User: The target is a transcriptional regulator with this sequence: MAQKRNLDLDKIIDQATELISKKGLTATTLPALAKELDVRSQSLYHYVSGRKQLLSLVGARRIKILRHELMNDLIGMSGRDALLKFADVVRDFLLSDPALSSILYHLNEYPKDAAINQEILDLIKMGERLNFKKESVISFHALIGAVLGYVFLDKSKSFGDETEDESNRNYHEMILRLVEPVPDLQQIGRK

The starting design is an 88-residue helical minibinder: SERRERRFRGVRRLLRILRRDFPGNPFINYILQADVAHAAFVLIFQGIELSDEQIEAAAERFERAAKAAGKSEEQVRELVEEFREFLS

This is the structural model for those sequences.
Amino acid sequence: MAQKRNLDLDKIIDQATELISKKGLTATTLPALAKELDVRSQSLYHYVSGRKQLLSLVGARRIKILRHELMNDLIGMSGRDALLKFADVVRDFLLSDPALSSILYHLNEYPKDAAINQEILDLIKMGERLNFKKESVISFHALIGAVLGYVFLDKSKSFGDETEDESNRNYHEMILRLVEPVPDLQQIGRK
Amino acid sequence: SERRERRFRGVRRLLRILRRDFPGNPFINYILQADVAHAAFVLIFQGIELSDEQIEAAAERFERAAKAAGKSEEQVRELVEEFREFLS
Repeated sequence: MAQKRNLDLDKIIDQATELISKKGLTATTLPALAKELDVRSQSLYHYVSGRKQLLSLVGARRIKILRHELMNDLIGMSGRDALLKFADVVRDFLLSDPALSSILYHLNEYPKDAAINQEILDLIKMGERLNFKKESVISFHALIGAVLGYVFLDKSKSFGDETEDESNRNYHEMILRLVEPVPDLQQIGRK
Repeated sequence: SERRERRFRGVRRLLRILRRDFPGNPFINYILQADVAHAAFVLIFQGIELSDEQIEAAAERFERAAKAAGKSEEQVRELVEEFREFLS
């Protein structure tokens, strides 16, 4: 009876992540995953309620990893520099993680109480706990929304045909303007 | 879905206007783009709908920023009208 129990939720999530990365989101079905794990499809239903929950757990795992990287990268940083670093790390992570990128592109398809949505909320709360200075004209929640929105609008080519250098510069200019108090921002934020 | 696709078309029109047709204060244009990006995340990617009160508040803030950029009354009206439509 040795090693009959080699399936667990972590293994399922890891294999699903790999399958999304290699064959894409559409090809990542419970039967395909079961084949990769050498188990029956029914065995997966002991761990997940269906494909949608599985993908939400994959996304949640990836965001948790991102939050861990942010905690490490932001050690000893505060204020403007921390916000700029936060934005850069999030962008770089999303550009290098096809599983998370694919899942987040379809975020609207998950229940609002799904694990991935809780991890997005925790990412926002993590920023709030870093004690960013009040001198920013934008809340951290709105900053995170702008960062994620910008990255996915860029990936969907919603900014037209920008070179990589132009895209990077425009992103950083947007972030800089959001985190710095300047005379024009003070007039807009005076409401 | 059909609403999601319409919103993608709307945000693309907004971004085209902001980047090419309104060369006013570049600093303010980046603020306007951030508002559009945030709204896109909420509406398109999270799929969260805004109440009429939320739409009006967002449109009012967006309008003030557009005026501060030195855009003409016609440019502001066109941009805010497009933003309102996108938020709906």

Where does it sit?

Model: On a mostly helical site, with a nonpolar patch around the target's Gly145, Ala146, Leu153 and Met174, and charges at Glu162 and Arg177. Binder helices 1 and 2 supply most contacts. Residues numbered above 100 are the target's; the others named here are the binder's. All structures and outcomes are computed predictions, judged at the interface rather than measured.

User: What does A65I do?

Model: Ala65, in helix 3, rests against Ile188. The mutant ranks higher and becomes the current lead. Ile65 keeps that partner, and its larger nonpolar side chain probably covers it better.

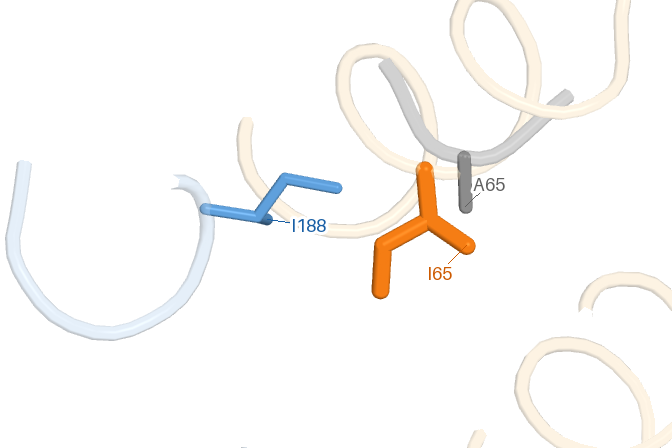
A65I beside target Ile188, with the old side chain gray, the new one orange and target residues blue. These views use one predicted model apiece and draw its polar contacts as dashes; a bond that most other predictions lack is treated as absent in the text.

User: And F27Q+A37L+G47A?

Model: In helix 2, Phe27 touches Arg177, Val182 and Leu185, and Ala37 meets Ala146, Gly149 and Tyr150; loop residue Gly47 grazes Asn108. The mutant ranks far lower. Gln27 keeps Val182 and hydrogen-bonds to Pro181's backbone, Leu37 keeps its partners, and Ala47 has none. Arg4 and Arg12 lose hydrogen bonds, suggesting that helix 1 shifts.

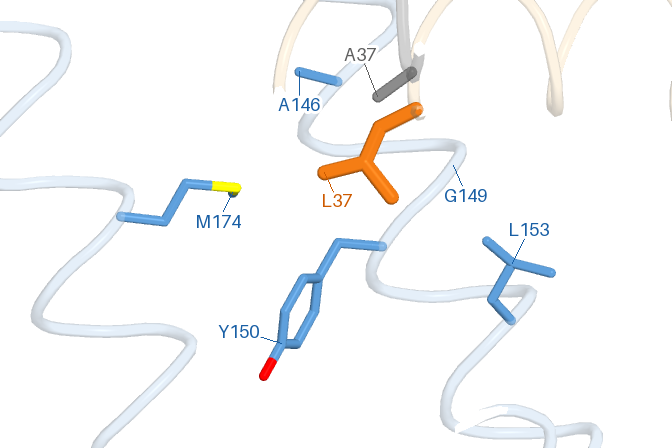
A37L near target Ala146, Gly149 and Tyr150.

User: What about F8R+H38F+F45Y?

Model: Phe8, in helix 1, touches Tyr105. In helix 2, His38 covers Ala142, Gly145 and Ala146, while Phe45 meets Tyr105 and Phe152. This mutant greatly underperforms in silico. It has no reliable placement, so contacts cannot explain why.

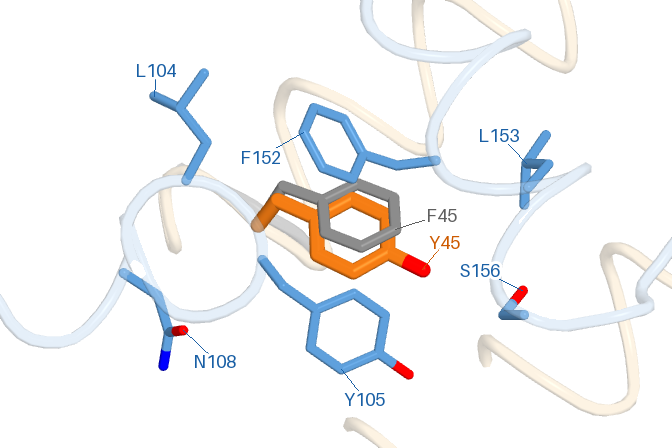
F45Y overlaid on the earlier pose, near target Tyr105 and Phe152.

User: How does R19K+A34G+Q46R fare?

Model: Arg19, in helix 1, pairs with Glu162 and hydrogen-bonds to Tyr150. In helix 2, Ala34 touches Met174 and Leu178, and Gln46's backbone bonds to Lys112. The mutant comes out far behind in the prediction, with its position uncertain. Glycine may loosen the helix, and lysine may not reproduce arginine's bonds.

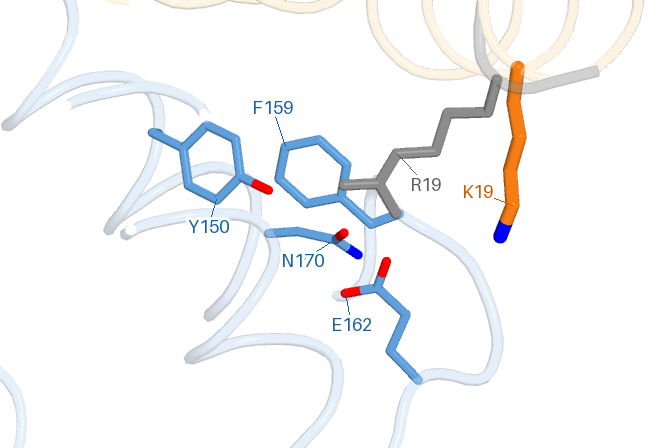
R19K overlaid on the earlier pose, near target Tyr150 and Glu162.

User: And I28A+F45Y+R61D?

Model: Ile28 touches Leu185, Phe45 lies against Tyr105 and Phe152, and Arg61, in helix 3, bonds to Val137's backbone. The mutant is predicted to bind far worse, and its contacts are unresolved. F45Y recurs here, making it suspect, though it is not isolated.

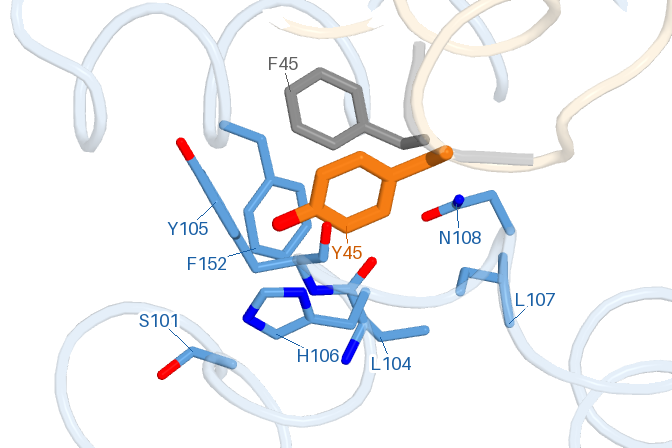
F45Y overlaid on the earlier pose, near target Tyr105, Asn108 and Phe152.

User: What happens with V11N+F27V?

Model: Val11, in helix 1, contacts Leu153; Phe27 meets Arg177, Val182 and Leu185. The pair ranks far lower, without a dependable bound structure. Placing polar asparagine against leucine could be costly.

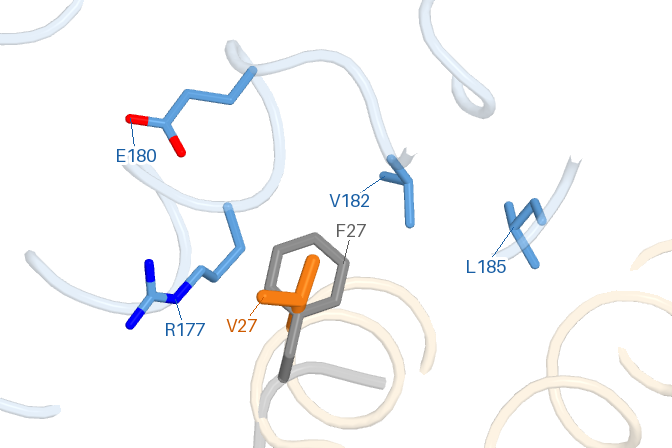
F27V near target Arg177, Val182 and Leu185.

User: And R12K+A37L+G47L?

Model: Arg12 hydrogen-bonds to Ser158 and Ser156's backbone, Ala37 faces Gly149 and its neighbors, and Gly47 skims Asn108. The combination is predicted to be strongly deleterious. Its placement is too uncertain to reveal a cause.

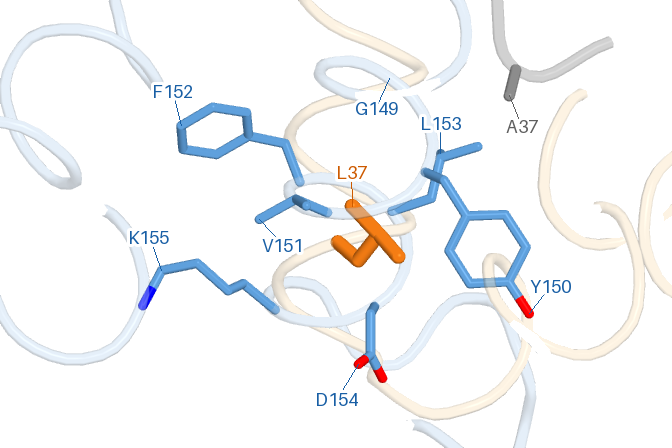
A37L overlaid on the earlier pose, near target Gly149, Tyr150 and Leu153.

User: What about F27S+H38F?

Model: Phe27 leans on Arg177, Val182 and Leu185, and His38 on Ala142, Gly145 and Ala146. The mutant outperforms the current lead in silico, so both mutations join A65I. Ser27 hydrogen-bonds to Arg177, while Phe38 covers the same small residues as histidine, plausibly suiting their nonpolar surface better. Either change could drive the gain.

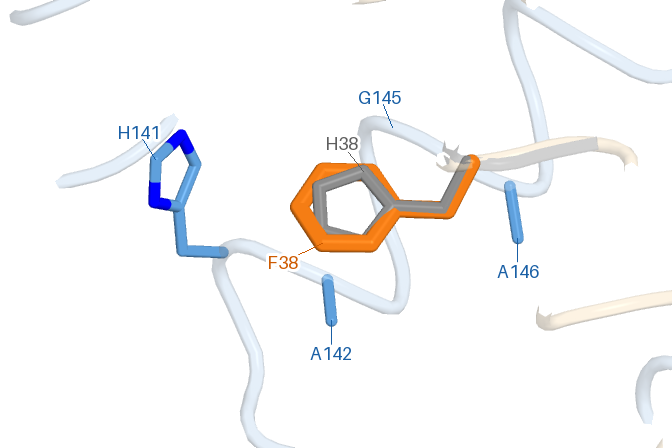
H38F against target His141, Ala142, Gly145 and Ala146.

User: How does S27F+I44F do?

Model: Ser27 bonds to Arg177, and Ile44, in helix 2, only brushes Asn108. The mutant ranks far lower and cannot be placed reliably. Earlier leads accommodate Phe27, so the added bulk at 44 may contribute.

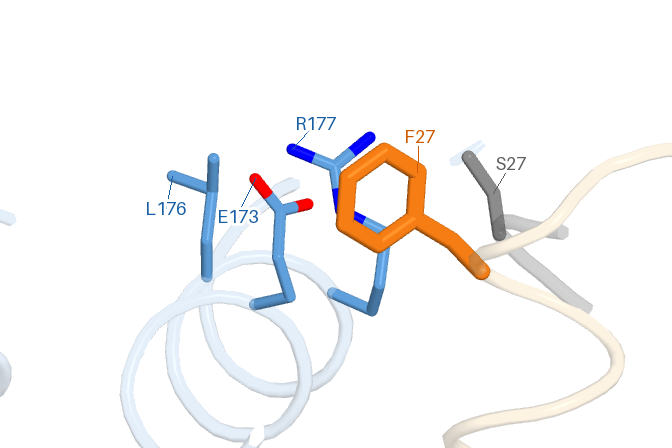
S27F overlaid on the earlier pose, near target Glu173 and Arg177.

User: And R12Y alone?

Model: Arg12 hydrogen-bonds to Ser156 and Ser158. This mutant is predicted to bind much worse. Tyr12 still touches Ser158 but makes neither bond, suggesting that this polar edge prefers a flexible, charged side chain to a ring.

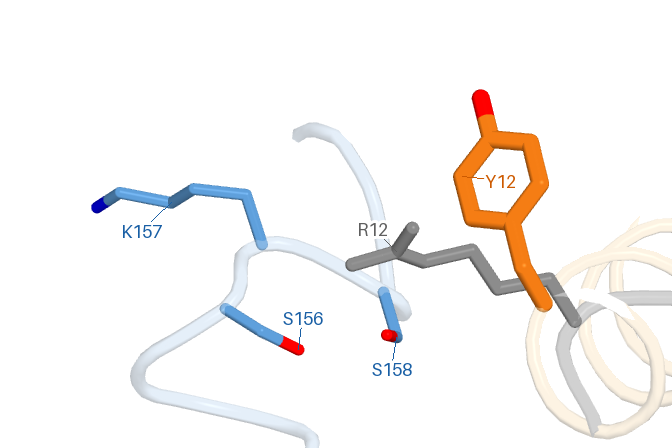
R12Y beside target Ser156, Lys157 and Ser158.

User: What does L15R+S27D+A37Y do?

Model: Leu15, in helix 1, touches Ser158 and Phe159; Ser27 bonds to Arg177; Ala37 meets Ala146, Gly149 and Tyr150. The mutant comes out ahead in the prediction and becomes the current lead. Arg15 forms a salt bridge with Glu162 and a hydrogen bond with Tyr150, Asp27 pairs with Arg177, and Tyr37 extends to Leu153, Phe159 and Met174. Matched charges and fuller packing together seem to outweigh hydrogen bonds lost by Arg12 and Arg19.

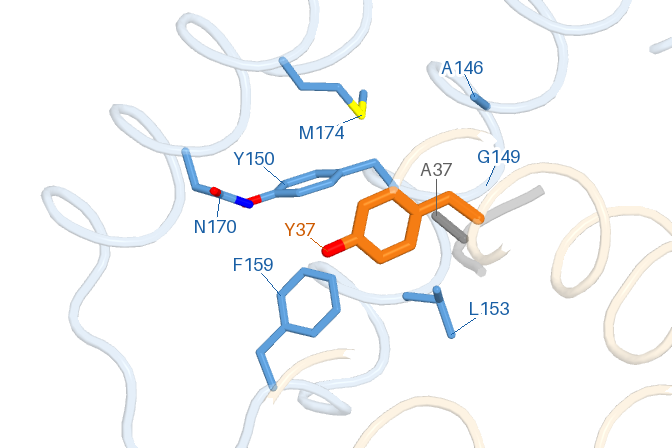
A37Y among target Tyr150, Leu153, Phe159 and Met174.

User: And R15L+R64N?

Model: Arg15 engages Tyr150, Phe159 and Glu162, whereas Arg64, in helix 3, hardly reaches Lys191. The pair underperforms heavily in silico. Leu15 retains only Phe159, and Asn64 has no lasting contact. Losing Arg15's polar bonds is the likelier cause.

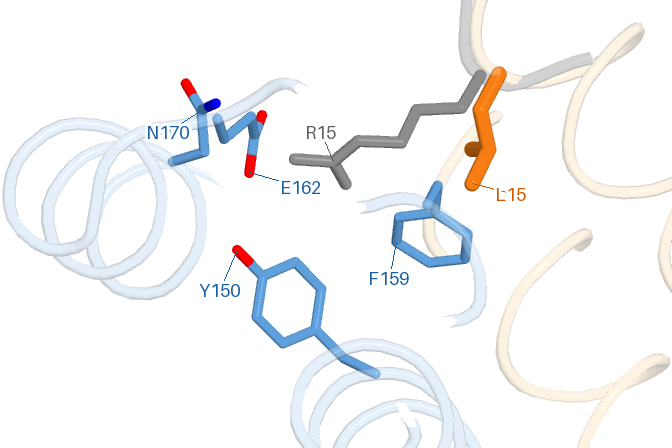
R15L near target Tyr150, Phe159 and Glu162.

User: What about R19P+A34L?

Model: Arg19 pairs with Glu162, and Ala34 sits against Met174 and Leu178. The mutant ranks far lower. Pro19 loses contact, though Arg20 picks up Glu162. Leu34 adds Ile138 and Ala146, but Asp27 loses its salt bridge and Phe38 its contact with His141. Proline probably distorts helix 1, and leucine may crowd the interface.

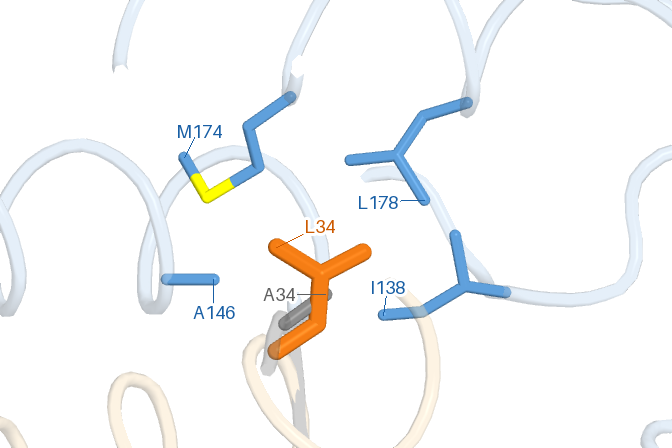
A34L among target Ile138, Ala146, Met174 and Leu178.

User: And R19Y+Y30R+A40L?

Model: Arg19 bridges to Glu162. In helix 2, Tyr30 lies along Glu173, Met174 and Arg177, and Ala40 touches Leu153. The set is predicted to be highly deleterious, with no trustworthy placement. A lost charge pair, repulsion from Arg177 or crowding at Leu153 could each contribute.

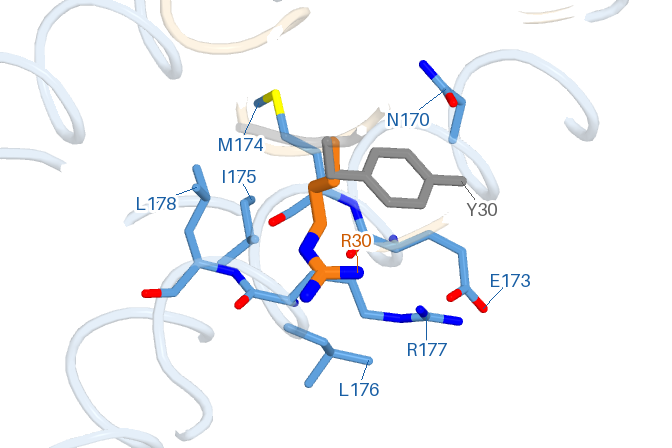
Y30R overlaid on the earlier pose, near target Glu173, Met174 and Arg177.

User: How does R20E+F38S+E82A fare?

Model: Arg20 and Glu82, in helices 1 and 4, lack stable target contacts; Phe38 covers His141, Ala142, Gly145 and Ala146. The mutant ranks lower. Ser38 reaches only Gly145 and Ala146, while the other two positions stay unengaged, so reduced packing at 38 is the probable reason.

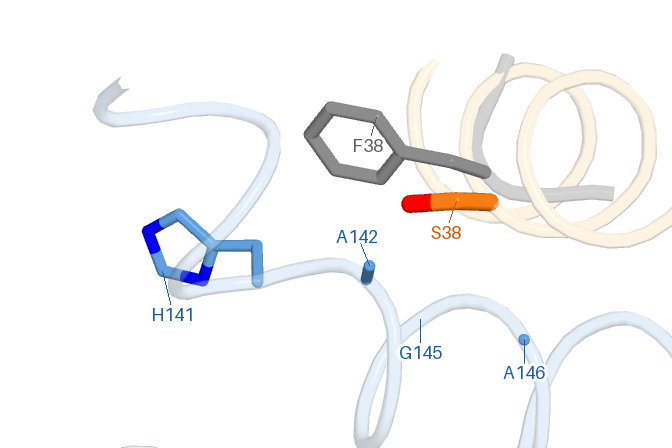
F38S beside target His141, Ala142, Gly145 and Ala146.

User: And R15K+A34L+F45W?

Model: Arg15 bonds to Tyr150 and Glu162, Ala34 meets Met174 and Leu178, and Phe45 touches Phe152 and Leu153. This mutant comes out far behind in the prediction. Its contacts are uncertain, but two enlarged side chains might overfill the interface.

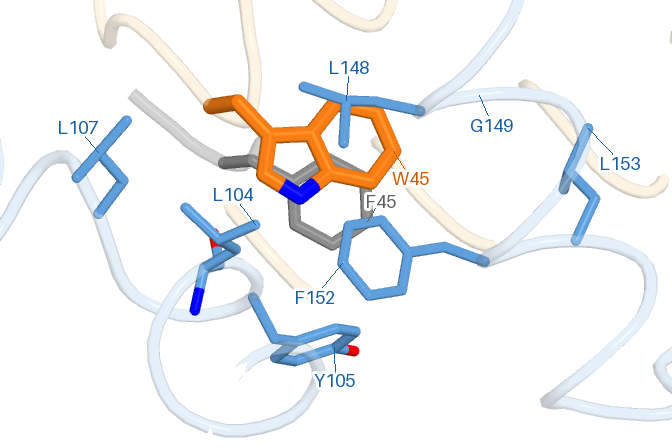
F45W near target Tyr105, Phe152 and Leu153.

User: Which design is best overall?

Model: The one carrying L15R+F27D+A37Y+H38F+A65I, which ranks far higher than the start and has a confidently predicted interface: SERRERRFRGVRRLRRILRRDFPGNPDINYILQADVYFAAFVLIFQGIELSDEQIEAAAERFERIAKAAGKSEEQVRELVEEFREFLS

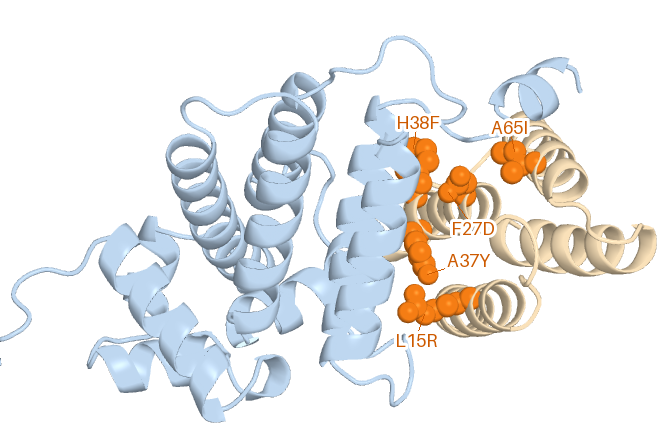
The final complex, with the target pale blue, the binder pale orange and side chains that differ from the start as orange spheres.

User: What does this target want from a binder?

Model: The predictions favor an aromatic face on helix 2: Tyr37 reaching Phe159 and Met174, Phe38 over Gly145 and Ala146, and Phe41 and Phe45 against Phe152. Small Ala34 and Ala40 sit among these rings, while nonpolar Ile65 covers Ile188. Around that core, they favor complementary charges, with Arg15 and Arg19 facing Glu162 and Asp27 facing Arg177, plus Arg12 beside Ser158.

They disfavor tyrosine at 12 most directly. Proline at 19, glycine or leucine at 34, leucine at 37, serine at 38 and larger rings at 45 also look best avoided, although that evidence comes only from combined mutations.